The target is large ribosomal subunit protein bL9 from Renibacterium salmoninarum.

Target sequence: MAKIILTHEVTGLGAAGDVVEVKNGYARNYLLPRGFALTWTKGGEKQVESIKAARAAREHASVEAAQAQAAKLSSTPVRLEVKAGDSGRLFGTVKAEDVAKAVEAAGLGSIDKRKVEIPAHIKSVGKYQANVRLHEDVSAVIDLNVVAGK

Starting minibinder sequence: SISDEIERVLREIRRRLARARSRFLRERYRREGERIREPWELARLIADVEVESEAAAREREEILELFAEVNFLQPQRVVELRKQQ

Folding the sequences together gives this model.
Amino acid sequence: MAKIILTHEVTGLGAAGDVVEVKNGYARNYLLPRGFALTWTKGGEKQVESIKAARAAREHASVEAAQAQAAKLSSTPVRLEVKAGDSGRLFGTVKAEDVAKAVEAAGLGSIDKRKVEIPAHIKSVGKYQANVRLHEDVSAVIDLNVVAGK
Amino acid sequence: SISDEIERVLREIRRRLARARSRFLRERYRREGERIREPWELARLIADVEVESEAAAREREEILELFAEVNFLQPQRVVELRKQQ
């Protein structure tokens, strides 16, 4: 068993600042190499307090930034140029990565493509909506204007 | 969707474990891992497997990276000193 301090939330284990005991292989091969935890040391109470304080500060700033970004995304349609035929039918589909790239190109900040949901399969040019989670409690609806490019 | 992406990654993890080149990873998954439903419990099991070679250790690392991707995709809980109302 290894005693560790989490620096990130790990599903099924705990949140940043939690002190837990885990099997040695779990710590050595998964948690420590990926920066999800630090090894516990004597006097580690100050480390726990520092990690908890940093988490609280990041969470507050992160929520405010996410809310500001959500407002921008909701008020600004995002143009997405695609290759399409004469009928407007796409030569493929729109992926979450394409949406994320279009958002960044439009100057609306970076979003995580893994947090983008496209409820409809986009097969032709037109107006669509995608959802993005910017924070645990902050999401935005992105108005997509899918157009044919050259 | 996020939910579909998580399921896709979890399915890929199980496929890789079932077909793992490492006999130790494959046999541990068969004996214990197939019935584990919670991804974090499976990750704990796999991370603790003592493997037979450096090649097997790399295979374990590749699989553990997929587990880390799942953890990143799941919503982080907002943890604050919450006052009940």

All structures and binding effects described here are computed, and await experimental confirmation.

The first mutant carries the binder edits Ala47Leu and Asn71Val. Of the two, this mutant and the starting design that serves as the reference, the better predicted binder is the reference, by far. There, Ala47 lies against target Tyr26, and Asn71 hydrogen-bonds to target Glu9 and Thr11. The mutant cannot be placed reliably, but leucine may crowd the first site, and a valine side chain cannot form hydrogen bonds.

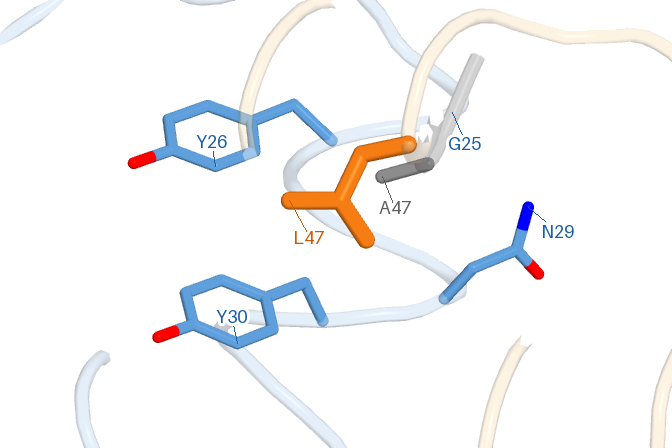
Ala47Leu overlaid on the reference pose near target Tyr26 and Asn29, with the old side chain gray, the new one orange and target residues blue. Only one of the repeated predictions is pictured each time, with dashes for its possible hydrogen bonds; the text counts only contacts that most of the models share.

The Trp40Glu and Gln74Ile mutant is predicted to engage the target less strongly than the reference does. Trp40 originally covers target Thr11 and Gly12, while Gln74 hydrogen-bonds to that same threonine. The new contacts are uncertain, although losing both a broad ring and an amide plausibly weakens the grip on this loop.

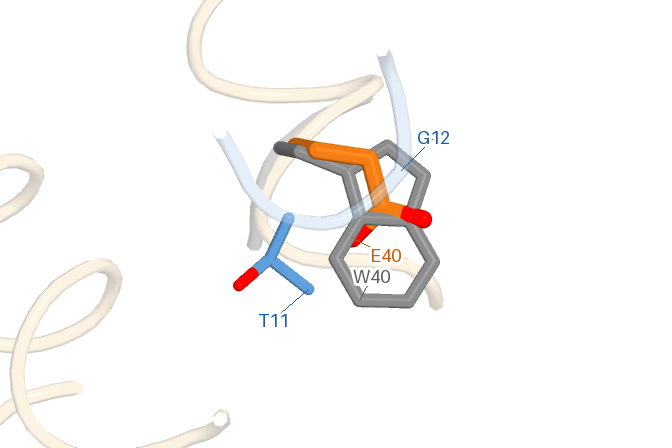
Trp40Glu beside target Thr11 and Gly12.

With Ala68Ile and Val79Tyr present, the binder's hold is expected to loosen greatly. Ala68 rests against target Phe36, whereas Val79 has no steady partner. No dependable pose emerges, but a branched isoleucine may not fit where a methyl group sat.

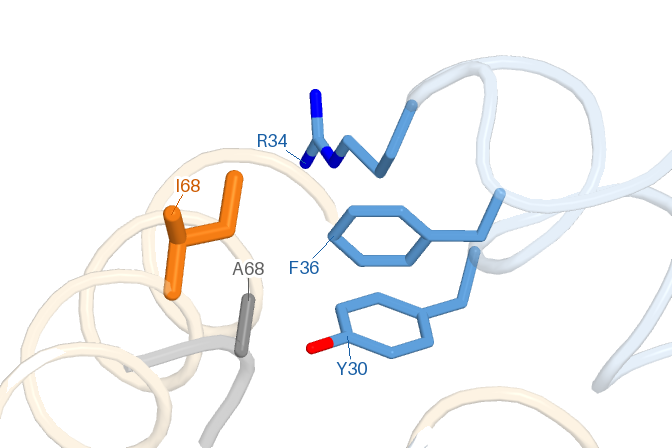
Ala68Ile with target Tyr30, Arg34 and Phe36.

Between the reference and the Phe67Tyr and Leu73Phe mutant, neither is predicted to bind better. Tyrosine keeps the ring contact that Phe67 makes with target Tyr30. Phe73 reaches target Arg114, as does binder Ile2, and binder Arg44 gains a hydrogen bond to the backbone of target Gly12. These additions bring no evident benefit, and the edits are not kept.

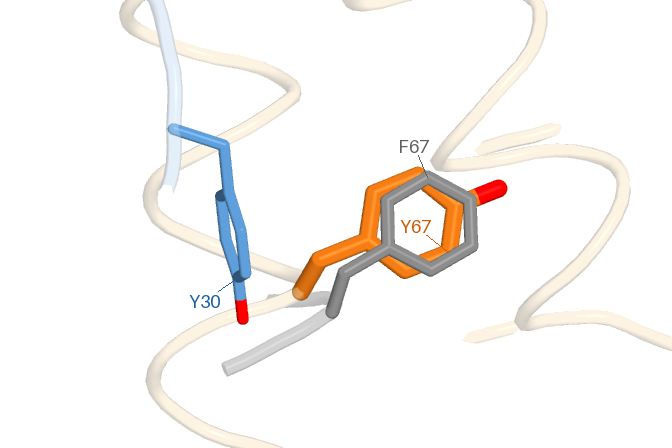
Phe67Tyr beside target Tyr30.

The Asp48Tyr and Val78Tyr mutant is modelled as engaging the target far less strongly than the reference. Asp48 normally sits against target Lys23 and hydrogen-bonds to the backbone of target Gly25, while Val78 touches target Glu136. A short carboxylate suits a backbone amide beside a lysine, and bulky rings could disturb either site, though the mutant's arrangement is unresolved.

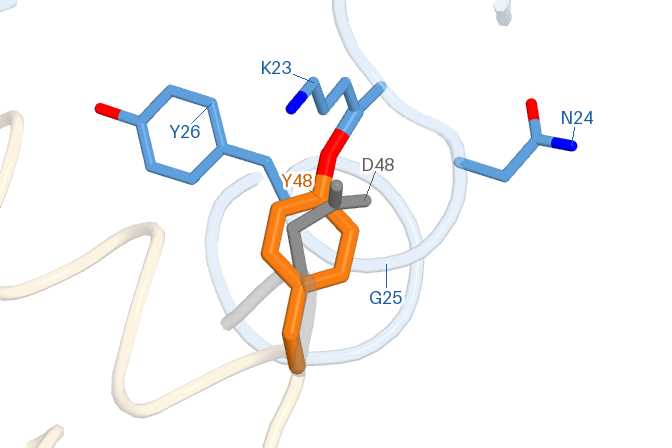
Asp48Tyr with target Lys23, Asn24, Gly25 and Tyr26.

Given Arg44Lys and Ala68Met, the computed hold on the target loosens. In the reference, Arg44 lies along target Tyr26 and Ala68 meets target Phe36. Lysine keeps the charge but lacks the flat guanidinium group, and methionine again enlarges position 68. Without a trustworthy pose, either could be responsible.

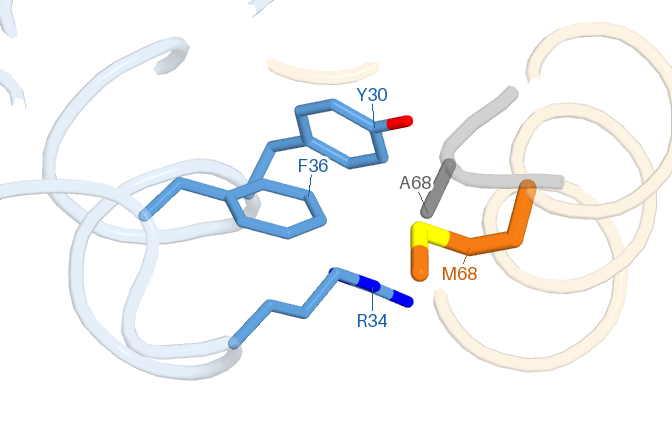
Ala68Met with target Tyr30, Arg34 and Phe36.

Of the reference and the Arg44Pro and Ala47Glu mutant, the reference is much the better predicted binder. Both original residues contact target Tyr26 from the binder's third helix. The mutant has no credible placement, perhaps because proline distorts that helix or glutamate forces a charge into a close contact.

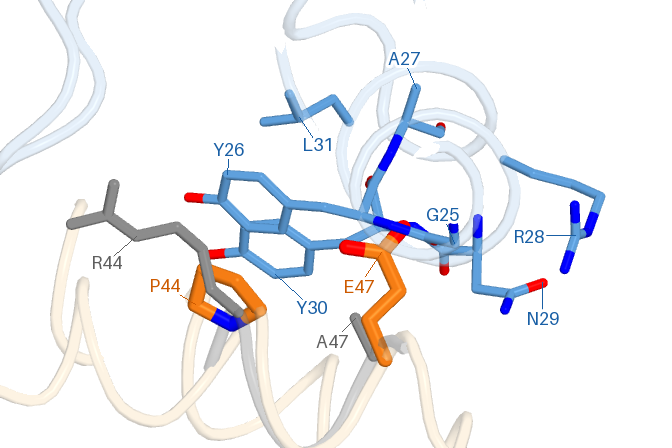
Arg44Pro and Ala47Glu overlaid on the reference pose near target Tyr26 and Asn29.

The Glu65Lys and Glu69Ile mutant is predicted to engage the target about as strongly as the reference. The salt bridge from Glu65 to target Arg34 gives way to a glancing lysine contact, and position 69 remains without a partner. The pose shifts and binder Phe72 meets target Phe36, which may offset the loss. The reference is retained.

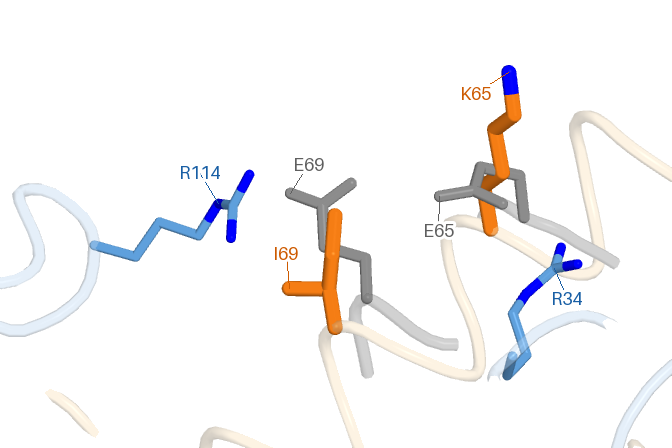
Glu65Lys and Glu69Ile with target Arg34 and Arg114.

When Leu73Tyr and Arg77Asp are present, the hold is expected to loosen. Leu73 has no consistent contact, and Arg77 only brushes target Glu9, Ala15 and Glu136. The new geometry is uncertain, but an aspartate near two glutamates could turn attraction into repulsion.

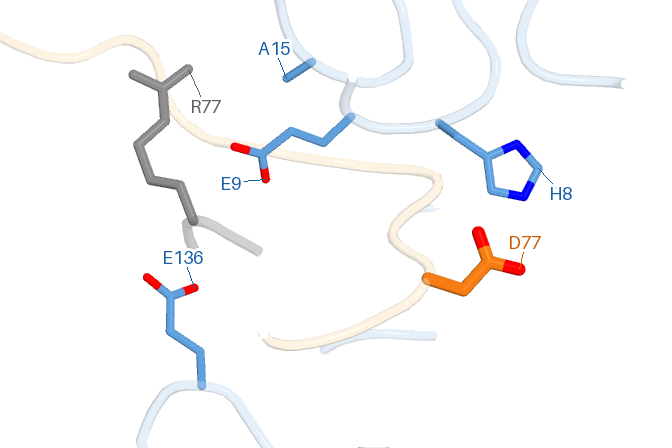
Arg77Asp overlaid on the reference pose near target Glu9, Ala15 and Glu136.

Between the Glu61His and Gln74Thr mutant and the reference, the better predicted binder is the reference. Its Glu61 forms a salt bridge with target Arg34, and its Gln74 hydrogen-bonds to target Thr11. A mostly neutral histidine and a shorter threonine may fail to reproduce these links, although no reliable pose confirms this.

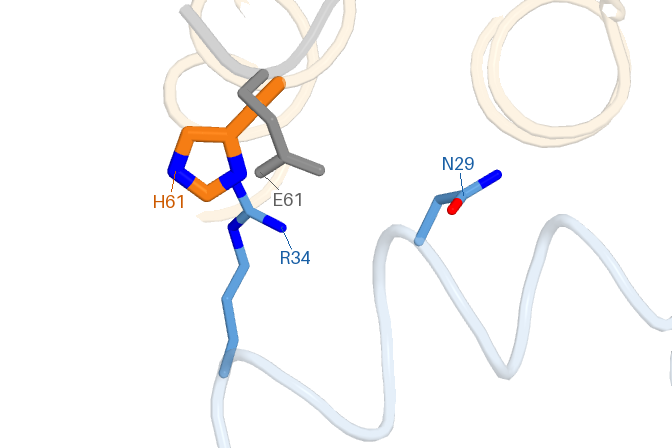
Glu61His overlaid on the reference pose near target Asn29 and Arg34.

The Phe67Pro and Val78Ile mutant is computed to engage the target far less strongly than the reference. Phe67 ordinarily leans on target Tyr30, and Val78 on target Glu136. The mutant's contacts cannot be assigned. Proline is the likelier cause, since it removes a ring and may kink the binder's fourth helix, whereas isoleucine adds only one carbon.

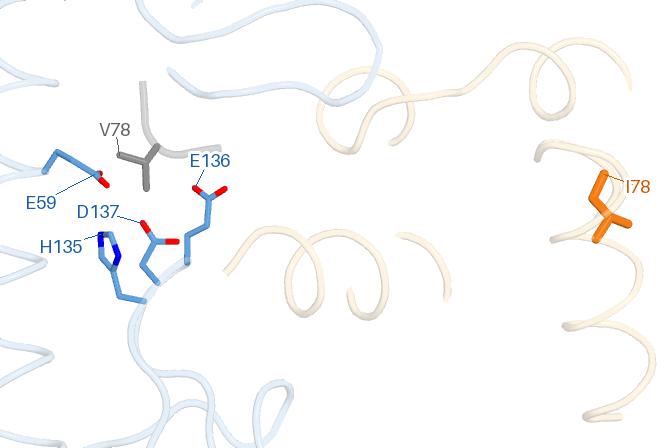
Val78Ile overlaid on the reference pose near target His135, Glu136 and Asp137.

Provided Glu69Gln and Val79Ala are present, the binder's hold is predicted to tighten. Neither position touches the target steadily, before or after, so direct contacts do not explain the gain. The pose shifts as the fourth helix sheds a negative charge and some bulk. Both edits are carried forward, and this mutant becomes the reference.

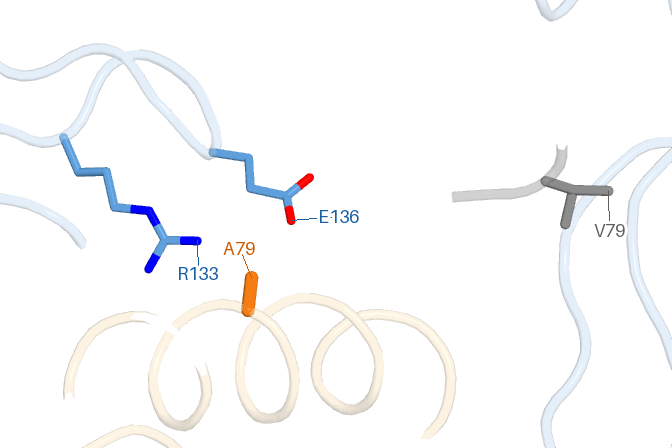
Val79Ala near target Arg133 and Glu136, with the previous binder laid onto the new pose.

Of the new reference and its Trp40Ser and Asp48Thr mutant, the reference is predicted to bind far better. Serine probably cannot cover target Thr11 and Gly12 as Trp40 does, and threonine lacks the charge that Asp48 brings to target Lys23 and Gly25. With no dependable pose and both contacts altered together, their shares of the loss are unknown.

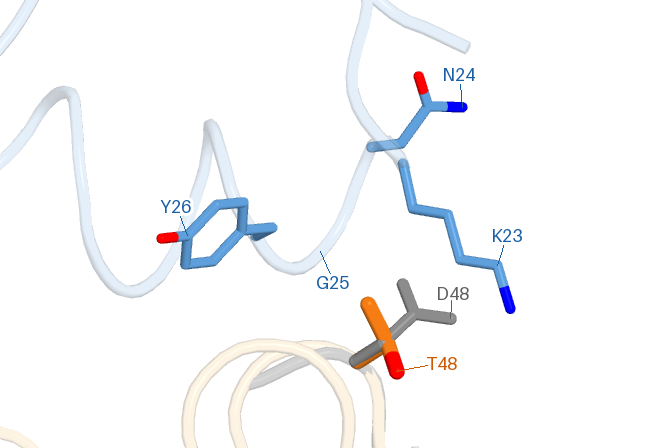
Asp48Thr overlaid on the reference pose near target Lys23 and Gly25.

The Leu64Gln and Gln74Thr mutant is expected to engage the target much less strongly than the reference. Leu64 nestles against target Asn29 and Tyr30, while Gln74 now only grazes target Thr11. This suggests that losing the nonpolar leucine matters more, though the mutant cannot be positioned with confidence.

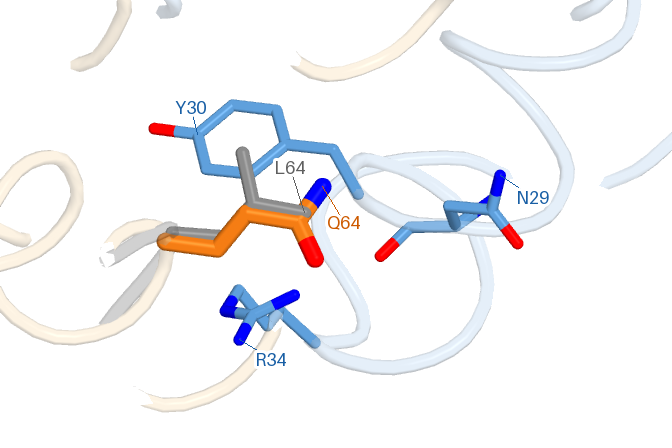
Leu64Gln overlaid on the reference pose near target Asn29 and Tyr30.

With Leu64Trp and Gln76Glu, the predicted hold loosens sharply. Gln76 has no steady partner in the reference, which points to the contact of Leu64 with target Asn29 and Tyr30. Tryptophan is also hydrophobic but may be too large for that space, and no reliable complex is obtained.

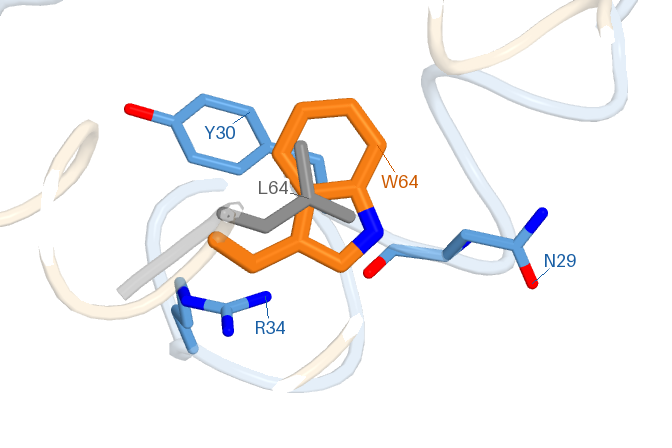
Leu64Trp overlaid on the reference pose near target Asn29, Tyr30 and Arg34.

Between the reference and the Ala68Leu and Pro75Ala mutant, the prediction strongly favors the reference. There, Ala68 touches target Phe36 and shares a backbone hydrogen bond with target Tyr30, while Pro75 skims target Glu9. The mutant's pose is unresolved. As with isoleucine and methionine, crowding at position 68 is plausible, although replacing proline could also reshape the helix.

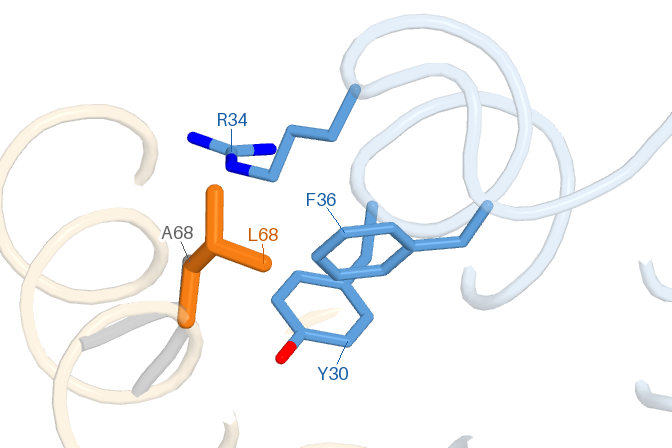
Ala68Leu overlaid on the reference pose near target Tyr30 and Phe36.

The Arg44Glu and Lys83Arg mutant is predicted to engage the target far more strongly than the reference. Glu44 keeps the contact with target Tyr26 and now also lies against target Lys23, hydrogen-bonding to its backbone. Lys83 sat near the like charge of target Arg133, whereas Arg83 lightly touches target Val138 and Ser139. Better charge matching at either site may explain the gain. Binder Trp40 also trades target Thr11 for Leu13 and bonds to the backbone of target Gly12, while binder Phe67 and Asn71 lose hydrogen bonds to target Tyr30 and Thr11, respectively. Both edits enter the reference.

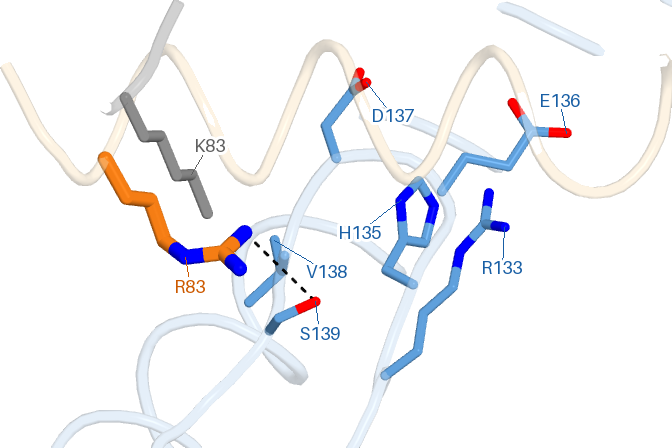
Lys83Arg with target Arg133, Val138 and Ser139.

Once Phe67Val and Arg83His are present, the hold is expected to loosen greatly. Val67 scarcely reaches target Tyr30, against which the phenylalanine ring rested. His83 meets target Arg133 and hydrogen-bonds to it, but binder Trp40 slips back from target Leu13 to Thr11, and both it and binder Glu44 lose their bonds to the target backbone. These losses appear to outweigh the new contact, and the edits are not kept.

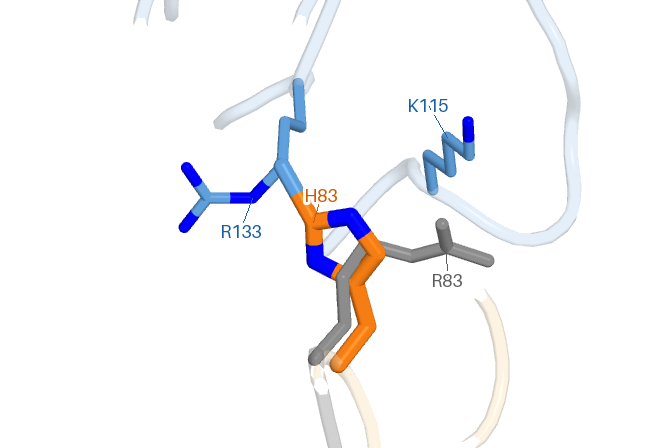
Arg83His near target Lys115 and Arg133, with the previous binder laid onto the new pose.

The best design overall carries Arg44Glu, Glu69Gln, Val79Ala and Lys83Arg. It is predicted to bind far better than the start, through a confidently modelled interface.

Final sequence: SISDEIERVLREIRRRLARARSRFLRERYRREGERIREPWELAELIADVEVESEAAAREREEILELFAQVNFLQPQRVAELRRQQ

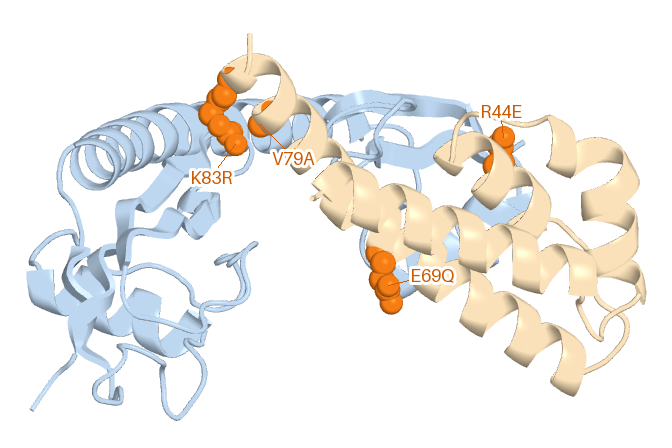
The final complex, with the target pale blue, the binder pale orange and side chains that differ from the start as orange spheres.

For this target, the predictions favor an interface carried by the binder's third and fourth helices, although paired edits make each preference an inference. On the third helix, they favor a broad aromatic at position 40 over target Gly12 and Leu13, acidic residues at 44 and 48 beside target Lys23, and a small residue at 47 against target Tyr26. On the fourth, they favor leucine at 64, an aromatic ring at 67 and alanine at 68 around target Tyr30. Glutamate at 61 suits target Arg34, and amides at 71 and 74 suit the target loop from Glu9 to Thr11. Gln69 with Ala79, and Arg83 with Glu44, are favored as pairs, while the salt bridge from position 65 appears replaceable. The predictions disfavor added bulk at 47, 48, 64 and 68, a polar residue at 64, proline at 44 or 67, and an acid at 77 near the target's glutamates.